Biochemist: The target is the ECF RNA polymerase sigma factor SigR from Urbifossiella limnaea, possibly just one domain of it: MAGHSPEPPLRDRLERHRPGLLRVARLSLFERARARLDPEDLVQQTFEEVLFRPERLAGMSDERLHAYLVAAVRNNTRDENRRESGEVPLDLCEESSQKLLDRLGGDLTTPSMRAMRAEQFARLADAIAVLPDAQRVAVVLRFIDGLRVADIAARMNKNANAVSQLLHRALTALRGMLEDPNA

The starting minibinder is: HEEEEEVEEFREMWRMFTAQFPEALEEYENSDDEEERERILDKIEAILRGMLFFLREDVEEEEKEE

Structure prediction before any mutation:
Amino acid sequence: MAGHSPEPPLRDRLERHRPGLLRVARLSLFERARARLDPEDLVQQTFEEVLFRPERLAGMSDERLHAYLVAAVRNNTRDENRRESGEVPLDLCEESSQKLLDRLGGDLTTPSMRAMRAEQFARLADAIAVLPDAQRVAVVLRFIDGLRVADIAARMNKNANAVSQLLHRALTALRGMLEDPNA
Amino acid sequence: HEEEEEVEEFREMWRMFTAQFPEALEEYENSDDEEERERILDKIEAILRGMLFFLREDVEEEEKEE
Repeated sequence: MAGHSPEPPLRDRLERHRPGLLRVARLSLFERARARLDPEDLVQQTFEEVLFRPERLAGMSDERLHAYLVAAVRNNTRDENRRESGEVPLDLCEESSQKLLDRLGGDLTTPSMRAMRAEQFARLADAIAVLPDAQRVAVVLRFIDGLRVADIAARMNKNANAVSQLLHRALTALRGMLEDPNA
Repeated sequence: HEEEEEVEEFREMWRMFTAQFPEALEEYENSDDEEERERILDKIEAILRGMLFFLREDVEEEEKEE
């Protein structure tokens, strides 16, 4: 007998990171890109790319492996998002997704966070992640960047009434998703 | 005791959000004046920032009390 159990296979190590990587992919991948590749498929594709050259990961701690995988997922979402033009400018969608990721993305909960608070945090992140691209951008510009509706309209090449309708639809969707059906 | 206070504070904040947010959204829906809509959006922003503070920054509050 060899005398020592080997470290877990690389594939098993990758799977431990899957839940956090899925959140990153959900917040980063544009709604219009999801018709071609959903977040689960994107994470799986990232794992397959990593497993093609496993020697690059030899000796990495779990913290370094996580950071590497997050960067790989973000690069792959960026590539996928750029395959398709939309009415919302690409750089605006990318900036908005980055700001959402900074506030809500990944495993931002601390180890000391209570399960109830962690659950509500995940619900908020999921609710924002499923918004259509224009609604998500409008929400980020208004509530994270603090832009007035007129400035949002100019940025998005829309009129003020169209922006107001986007915000109303986004907030209505958020209200529905943030209500606690299982109080 | 300290954990029980944090849980109760969180529940209170969540109750405020679920009561205030639908009302503010109805006000927004019924407004036809752009400046009034902006004021309502500022109110909604304050509600959302309060939620995000409780969800992310309770650790910072503990550190400051030292």

Structural biologist: All structures and binding effects here are computed, so experiments might show something different.

Biochemist: What does p.Arg11Ile + p.Phe54Tyr do to the binder?

Structural biologist: Predicted affinity falls, so the starting design remains the baseline. Arg11, in the binder's first helix, only grazes target Met116, and isoleucine makes no lasting contact. In the second helix, position 54 trades a faint touch on target Arg117 for one on Met113. Such marginal contacts hardly explain the decline.

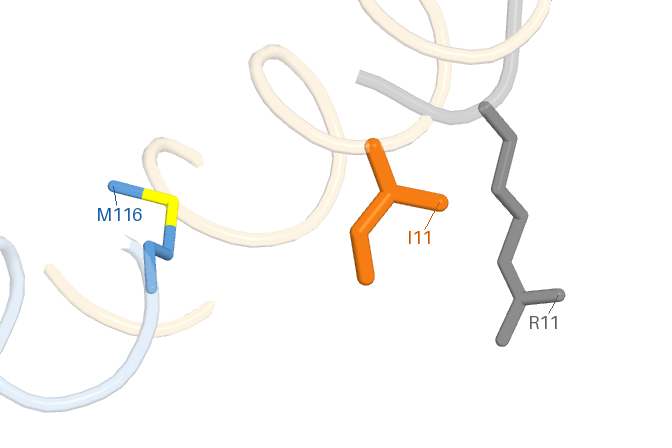
The p.Arg11Ile site near Met116, with the old side chain in gray, the new one in orange and target residues in blue. Only one of the repeated predictions is pictured each time, with dashes for its possible hydrogen bonds; only those that persist from model to model count as bonds in the text.

Biochemist: How about p.Phe10Met + p.Leu25Val, both in the first helix?

Structural biologist: This variant is predicted to strengthen binding and becomes the baseline. Phe10 lies against target Met116, Arg117 and Gln120, whereas flexible methionine keeps Arg117 and reaches Phe121. Valine retains Leu25's contacts with target Leu171 and Arg175 but releases His168 and Thr172. Binder Glu29 now hydrogen-bonds to Thr172 and pairs with Arg175, perhaps because valine leaves room. Either substitution could be responsible.

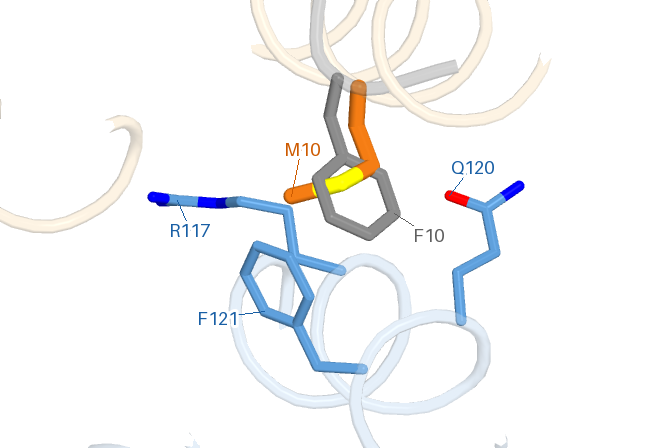
The p.Phe10Met site beside target Arg117, Gln120 and Phe121, with the old binder overlaid on the new pose.

Biochemist: And p.Glu45Arg + p.Leu52Glu, in the second helix?

Structural biologist: Predicted affinity is essentially unchanged, and the baseline stays. Glu45 forms salt bridges with target Arg142 and Arg148. Arginine gives those up but hydrogen-bonds to the backbone of Phe143 and Ile144, which may compensate. Glutamate at 52 loses leucine's hold on target Arg103, Leu104 and Ile144.

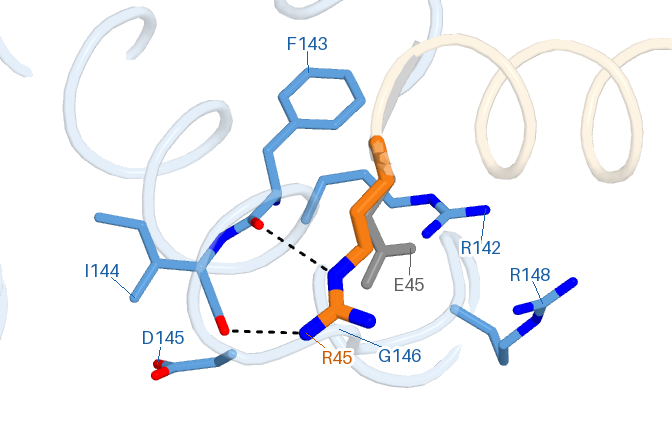
The p.Glu45Arg site with target Arg142, Phe143, Ile144 and Arg148.

Biochemist: What happens with p.Phe21Ala + p.Phe53Glu?

Structural biologist: Predicted affinity falls sharply. The first helix's Phe21 rests on a largely nonpolar patch formed by target Leu171, Leu174, Arg175 and Leu178, which alanine is too short to reach. Phe53 merely brushes target Arg103, and glutamate finds no partner. Losing the Phe21 ring is the likelier cause, though the pair can't be separated.

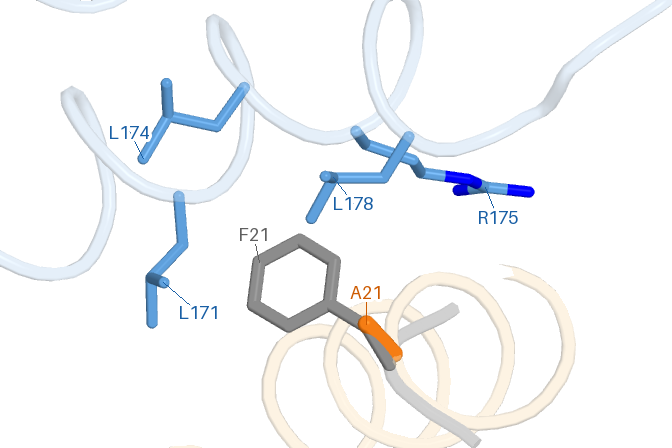
The p.Phe21Ala site with target Leu171, Leu174, Arg175 and Leu178.

Biochemist: What about p.Arg11Phe + p.Asp42Glu?

Structural biologist: The predicted effect is strongly negative, and the binder can no longer be placed reliably. In the baseline, Arg11 has no persistent target contact, while Asp42 in the second helix pairs with target Arg142 and Arg148. Glutamate keeps the charge but adds length, which might upset that geometry. Without a trustworthy structure, that is conjecture.

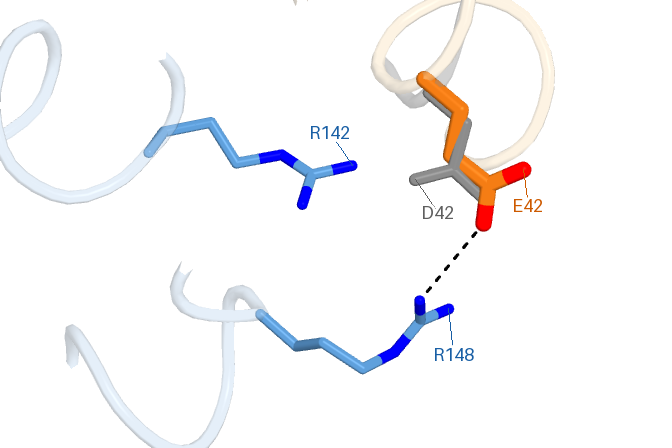
The p.Asp42Glu site with target Arg142 and Arg148.

Biochemist: How does p.Val7Tyr + p.Tyr28Ser fare?

Structural biologist: It is predicted to weaken binding considerably. Both of these first-helix positions lose their partners: Val7 touches target Met116, and Tyr28 lies against target His168 and Leu171. Serine keeps a hydroxyl but lacks the ring's reach and surface, which plausibly contributes.

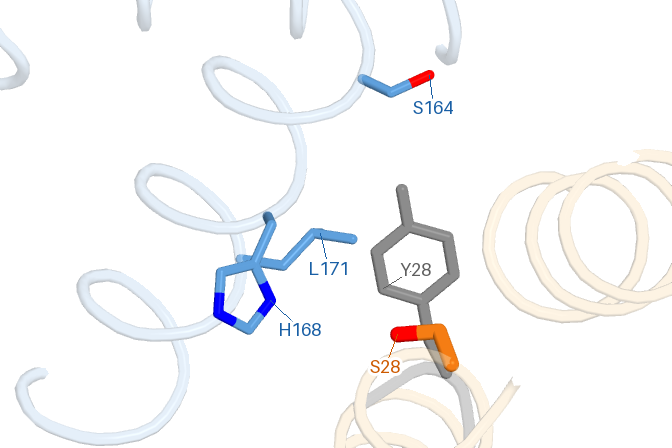
The p.Tyr28Ser site with target Ser164, His168 and Leu171.

Biochemist: What comes of p.Met13Arg + p.Leu48Met?

Structural biologist: Predicted affinity rises, and both substitutions join the baseline. Neither residue at 13 engages the target. At 48, in the second helix, methionine sits against target Phe143 as leucine does. Binder Phe17 and Leu52 both gain contact with target Leu124, although Met10 leaves Arg117. The nonpolar surfaces may fit together better, but neither substitution can be credited alone.

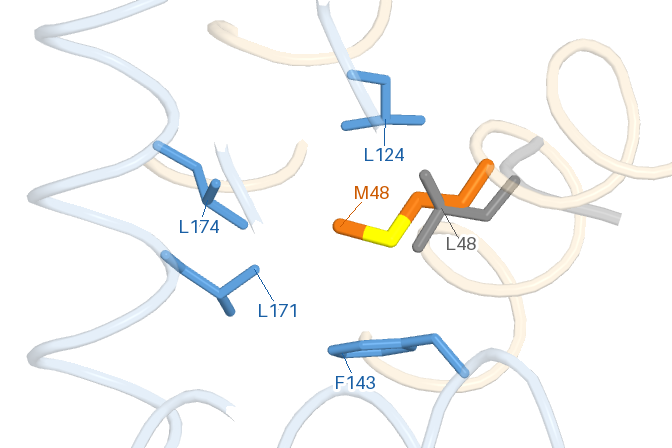
The p.Leu48Met site with target Leu124, Phe143, Leu171 and Leu174.

Biochemist: And p.Phe17Tyr + p.Leu52Glu?

Structural biologist: The predicted effect is negative, and the binder repositions. Phe17, in the first helix, contacts target Leu124 and Leu178, which tyrosine fails to hold, perhaps because its hydroxyl suits them poorly. Glu52 swaps leucine's partners, target Leu104, Leu124 and Ile144, for Phe121 and a salt bridge to Arg103. Since Glu52 is tolerated in an earlier pairing, I suspect Tyr17, though the baseline differs.

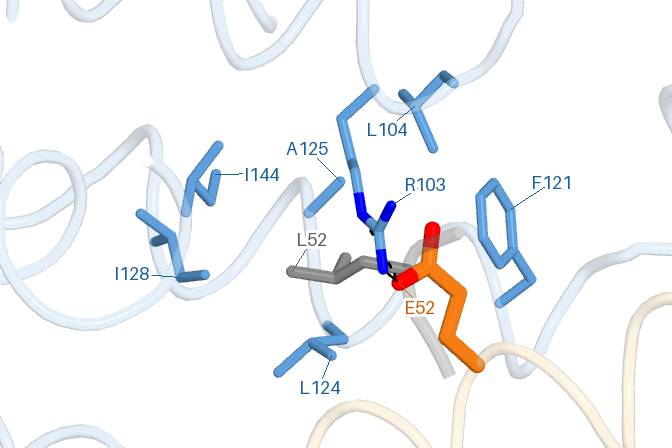
The p.Leu52Glu site with target Arg103, Leu104, Phe121, Leu124 and Ile144.

Biochemist: What does p.Arg37Lys + p.Glu45Arg give?

Structural biologist: The predicted effect is neutral, so neither is kept. Position 37 stays clear of the target. Arg45 again exchanges the salt bridge to target Arg142 for backbone hydrogen bonds at Phe143 and Ile144, while resting against Phe143 and Gly146. This site apparently accepts either charge when the side chain finds polar partners.

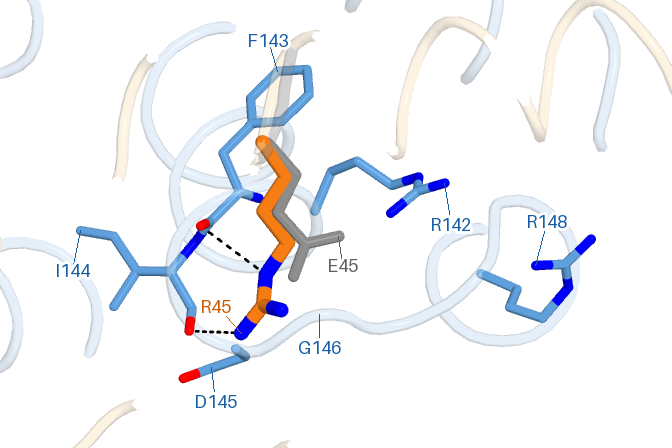
The p.Glu45Arg site with target Arg142, Phe143, Ile144 and Gly146.

Biochemist: How about p.Tyr28Arg + p.Ile44Met?

Structural biologist: Predicted affinity falls steeply, with no dependable binding arrangement. In the baseline, Tyr28 hydrogen-bonds to the backbone of target Ser164 and covers His168 and Leu171. Ile44, from the second helix, also meets Leu171, along with Phe143. Two flexible replacements may leave this shared patch poorly supported.

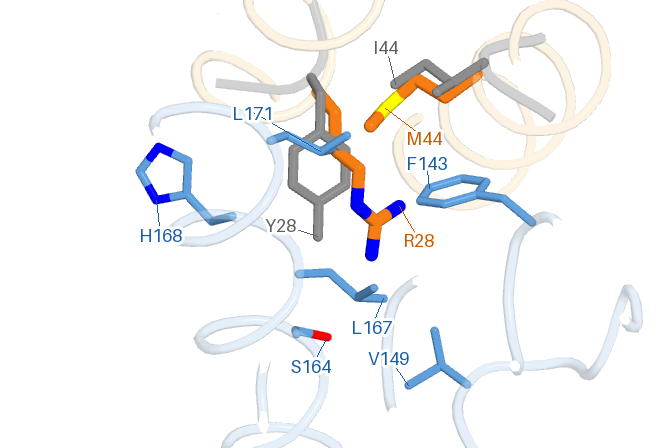
The p.Tyr28Arg + p.Ile44Met variant overlaid on the baseline pose, with target Phe143, Ser164, His168 and Leu171.

Biochemist: And p.Leu41Gly + p.Arg49Met, both in the second helix?

Structural biologist: These are predicted to weaken binding, and the binder's placement changes. Leu41 leans on target Phe143, which glycine scarcely reaches, and glycine also tends to destabilize helices. Arg49 donates hydrogen bonds to the backbone of target Phe143 and Ile144. Methionine's side chain cannot do that and makes only glancing contact.

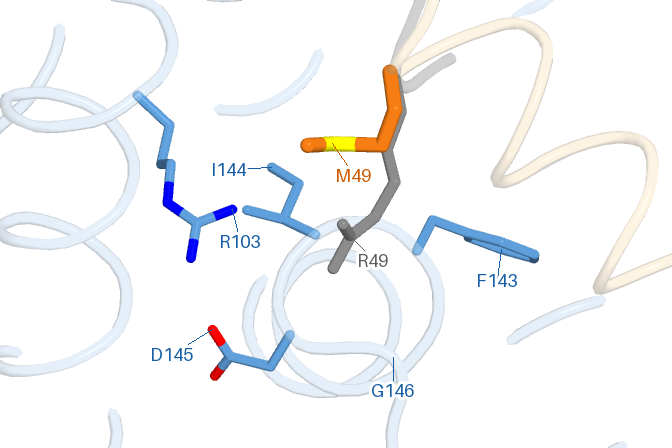
The p.Arg49Met site with target Arg103, Phe143 and Ile144.

Biochemist: What is the result of p.Glu29Met + p.Leu41Gln?

Structural biologist: The predicted effect is negative. Glu29, in the first helix, hydrogen-bonds to target His168 and Thr172 and forms a salt bridge with Arg175. Methionine offers only nonpolar contact with His168, Leu171 and Thr172, while binder Glu26 takes over Arg175. Gln41 keeps target Phe143 and adds a hydrogen bond to Arg142, so the lost Glu29 network seems the more probable cause.

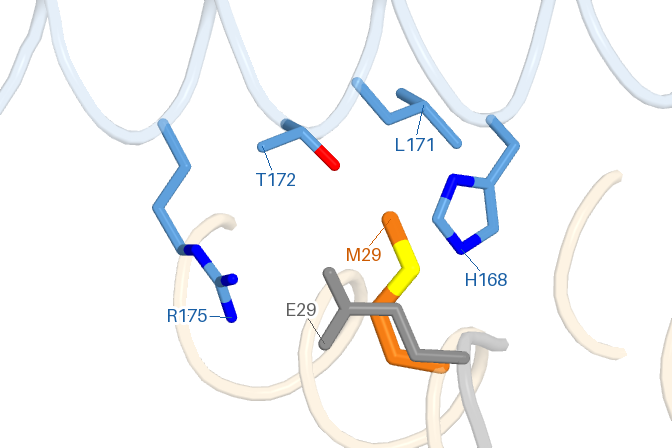
The p.Glu29Met site with target His168, Leu171, Thr172 and Arg175.

Biochemist: What about p.Trp14Asp + p.Asp42Gln?

Structural biologist: Predicted affinity falls as the binder settles differently. Trp14, in the first helix, lies against target Arg123, whereas the much smaller aspartate touches Gln120. Uncharged Gln42 cannot keep the salt bridges to target Arg142 and Arg148. Either loss could matter.

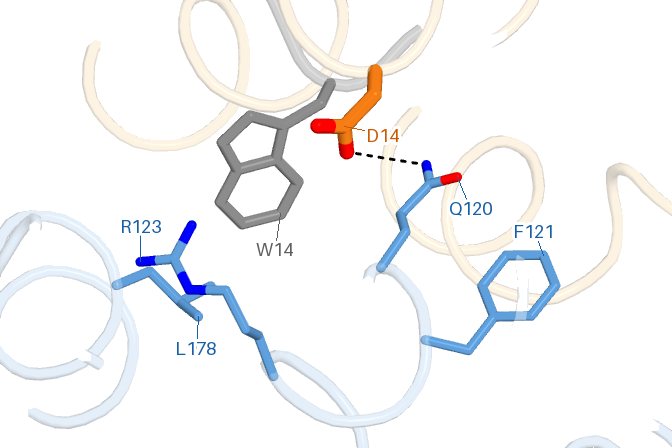
The p.Trp14Asp site with target Gln120, Phe121, Arg123 and Leu178.

Biochemist: How does p.Glu29Arg + p.Met48Tyr compare with the baseline?

Structural biologist: It is predicted to weaken binding greatly. Arg29 loses glutamate's hydrogen bonds and brings positive charge close to target Arg175. Tyr48 keeps target Phe143 and adds Ile144, but binder Phe17 and Leu52 both lose target Leu124. Charge repulsion and a bulky ring prying the surfaces apart may both contribute.

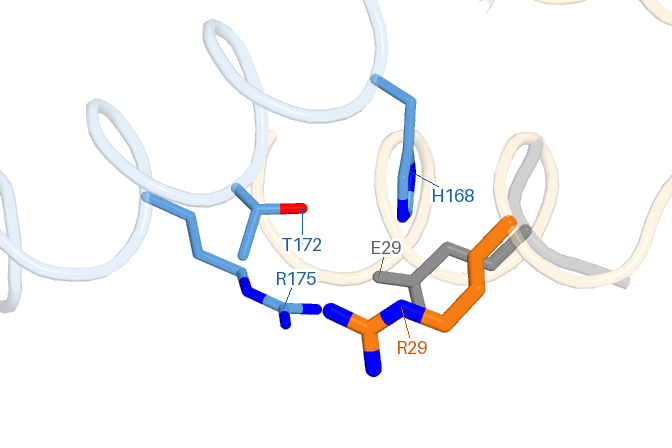
The p.Glu29Arg site with target His168, Thr172 and Arg175.

Biochemist: And p.Tyr28Lys + p.Glu45Asn?

Structural biologist: The predicted effect is severely negative, and no credible complex emerges. The variant removes the ring against target His168 and Leu171, plus Glu45's salt bridge to target Arg142. Position 45 tolerates arginine, whereas every variant replacing Tyr28 does very poorly. That points toward the tyrosine, although it never changes alone.

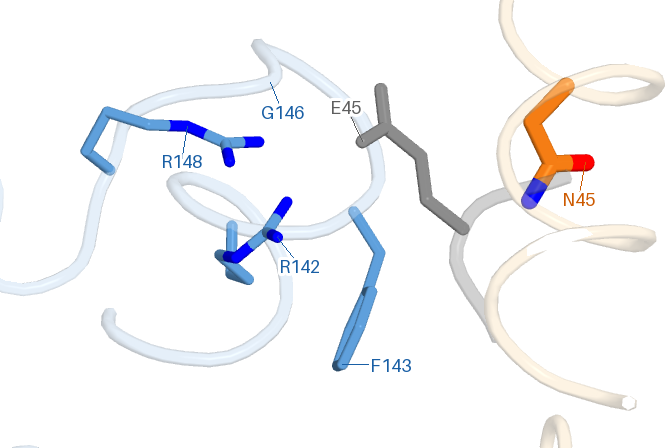
The p.Glu45Asn site with target Arg142, Phe143, Gly146 and Arg148, with the variant overlaid on the baseline pose.

Biochemist: What happens with p.Phe17Leu + p.Glu29Lys?

Structural biologist: Predicted affinity falls. Leucine is nonpolar but doesn't maintain Phe17's contacts with target Leu124 and Leu178, suggesting that size and shape matter. Lys29 loses the hydrogen bonds to target His168 and Thr172 and faces the like charge of Arg175. Binder Glu26 again pairs with that arginine, apparently without making up the difference.

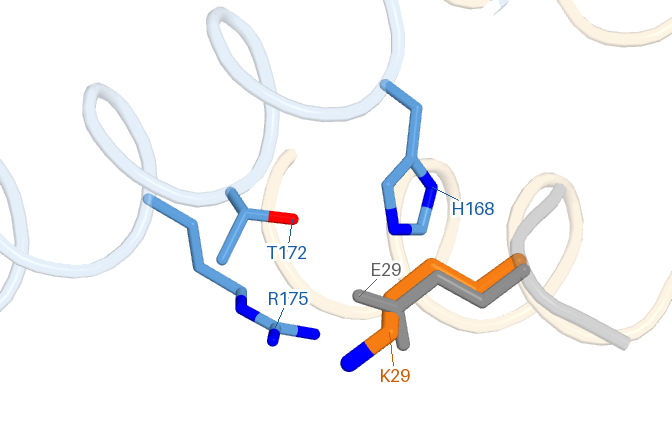
The p.Glu29Lys site with target His168, Thr172 and Arg175.

Biochemist: How about p.Glu3Phe + p.Glu38Asp?

Structural biologist: Predicted affinity holds about level, and the baseline stands. At the start of the first helix, Phe3 reaches target Met113 and Met116, where glutamate has no regular partner, and binder Glu6 gains a salt bridge to Arg117. In the second helix, the shorter Asp38 loses Glu38's salt bridges to target Arg142 and Arg148 and its backbone hydrogen bond to Val149. Gains and losses may cancel.

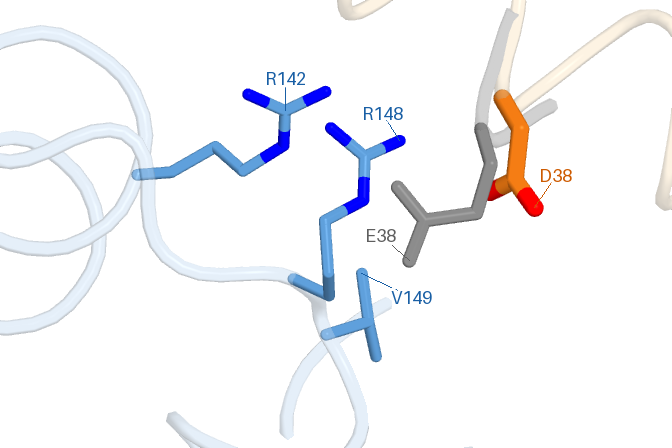
The p.Glu38Asp site with target Arg142, Arg148 and Val149.

Biochemist: And p.Phe17Met + p.Phe21Met?

Structural biologist: This pair is predicted to weaken binding, and the binder moves on the target. Met17 doesn't hold target Leu124 and Leu178, nor does Met21 hold Leu171, Leu174 and Arg175. Binder Met51 and Leu52 lose nonpolar contacts too. Flexible chains seem to be poor stand-ins for these rigid rings.

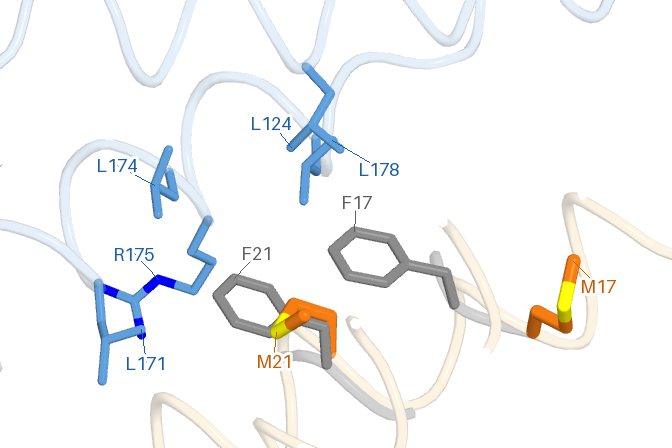
The p.Phe17Met + p.Phe21Met sites with target Leu124, Leu171, Leu174, Arg175 and Leu178.

Biochemist: Which design comes out best overall?

Structural biologist: The one carrying p.Phe10Met + p.Met13Arg + p.Leu25Val + p.Leu48Met. Its predicted affinity is far above the starting design's, and its interface is modelled with confidence. Its sequence is: HEEEEEVEEMRERWRMFTAQFPEAVEEYENSDDEEERERILDKIEAIMRGMLFFLREDVEEEEKEE

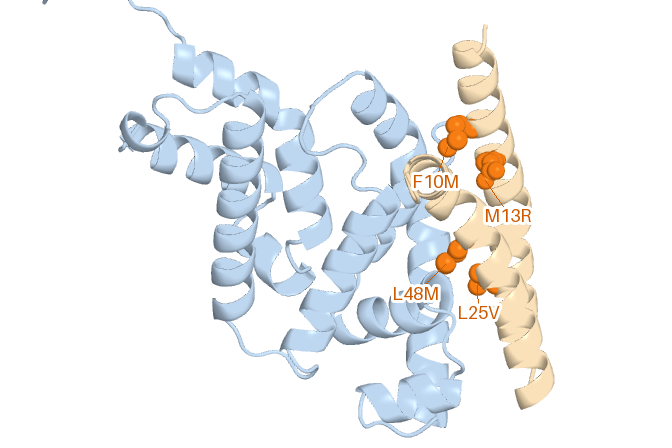
The whole final complex, with the target in pale blue, the binder in pale orange and side chains that differ from the start as orange spheres.

Biochemist: So what does this target want from a binder?

Structural biologist: With the caution that substitutions always come in pairs, the predictions favor aromatic anchors on the binder's first helix: Phe17 against target Leu124 and Leu178, Phe21 against Leu171 and Leu174, and Tyr28 against His168 and Leu171. Moderately sized nonpolar side chains fill in around them, with binder Met10 on target Phe121, Val25 on Leu171, and Leu41, Ile44 and Met48 on Phe143.

The target's arginines appear to suit acidic partners, notably binder Glu29 for Arg175 and Asp42 for Arg142 and Arg148. Binder position 45 accepts glutamate or arginine. The predictions argue against replacing the aromatic anchors, putting positive charge at 29, a bulky ring at 48 or glycine at 41, and assuming that even a same-charge swap at 42 is harmless.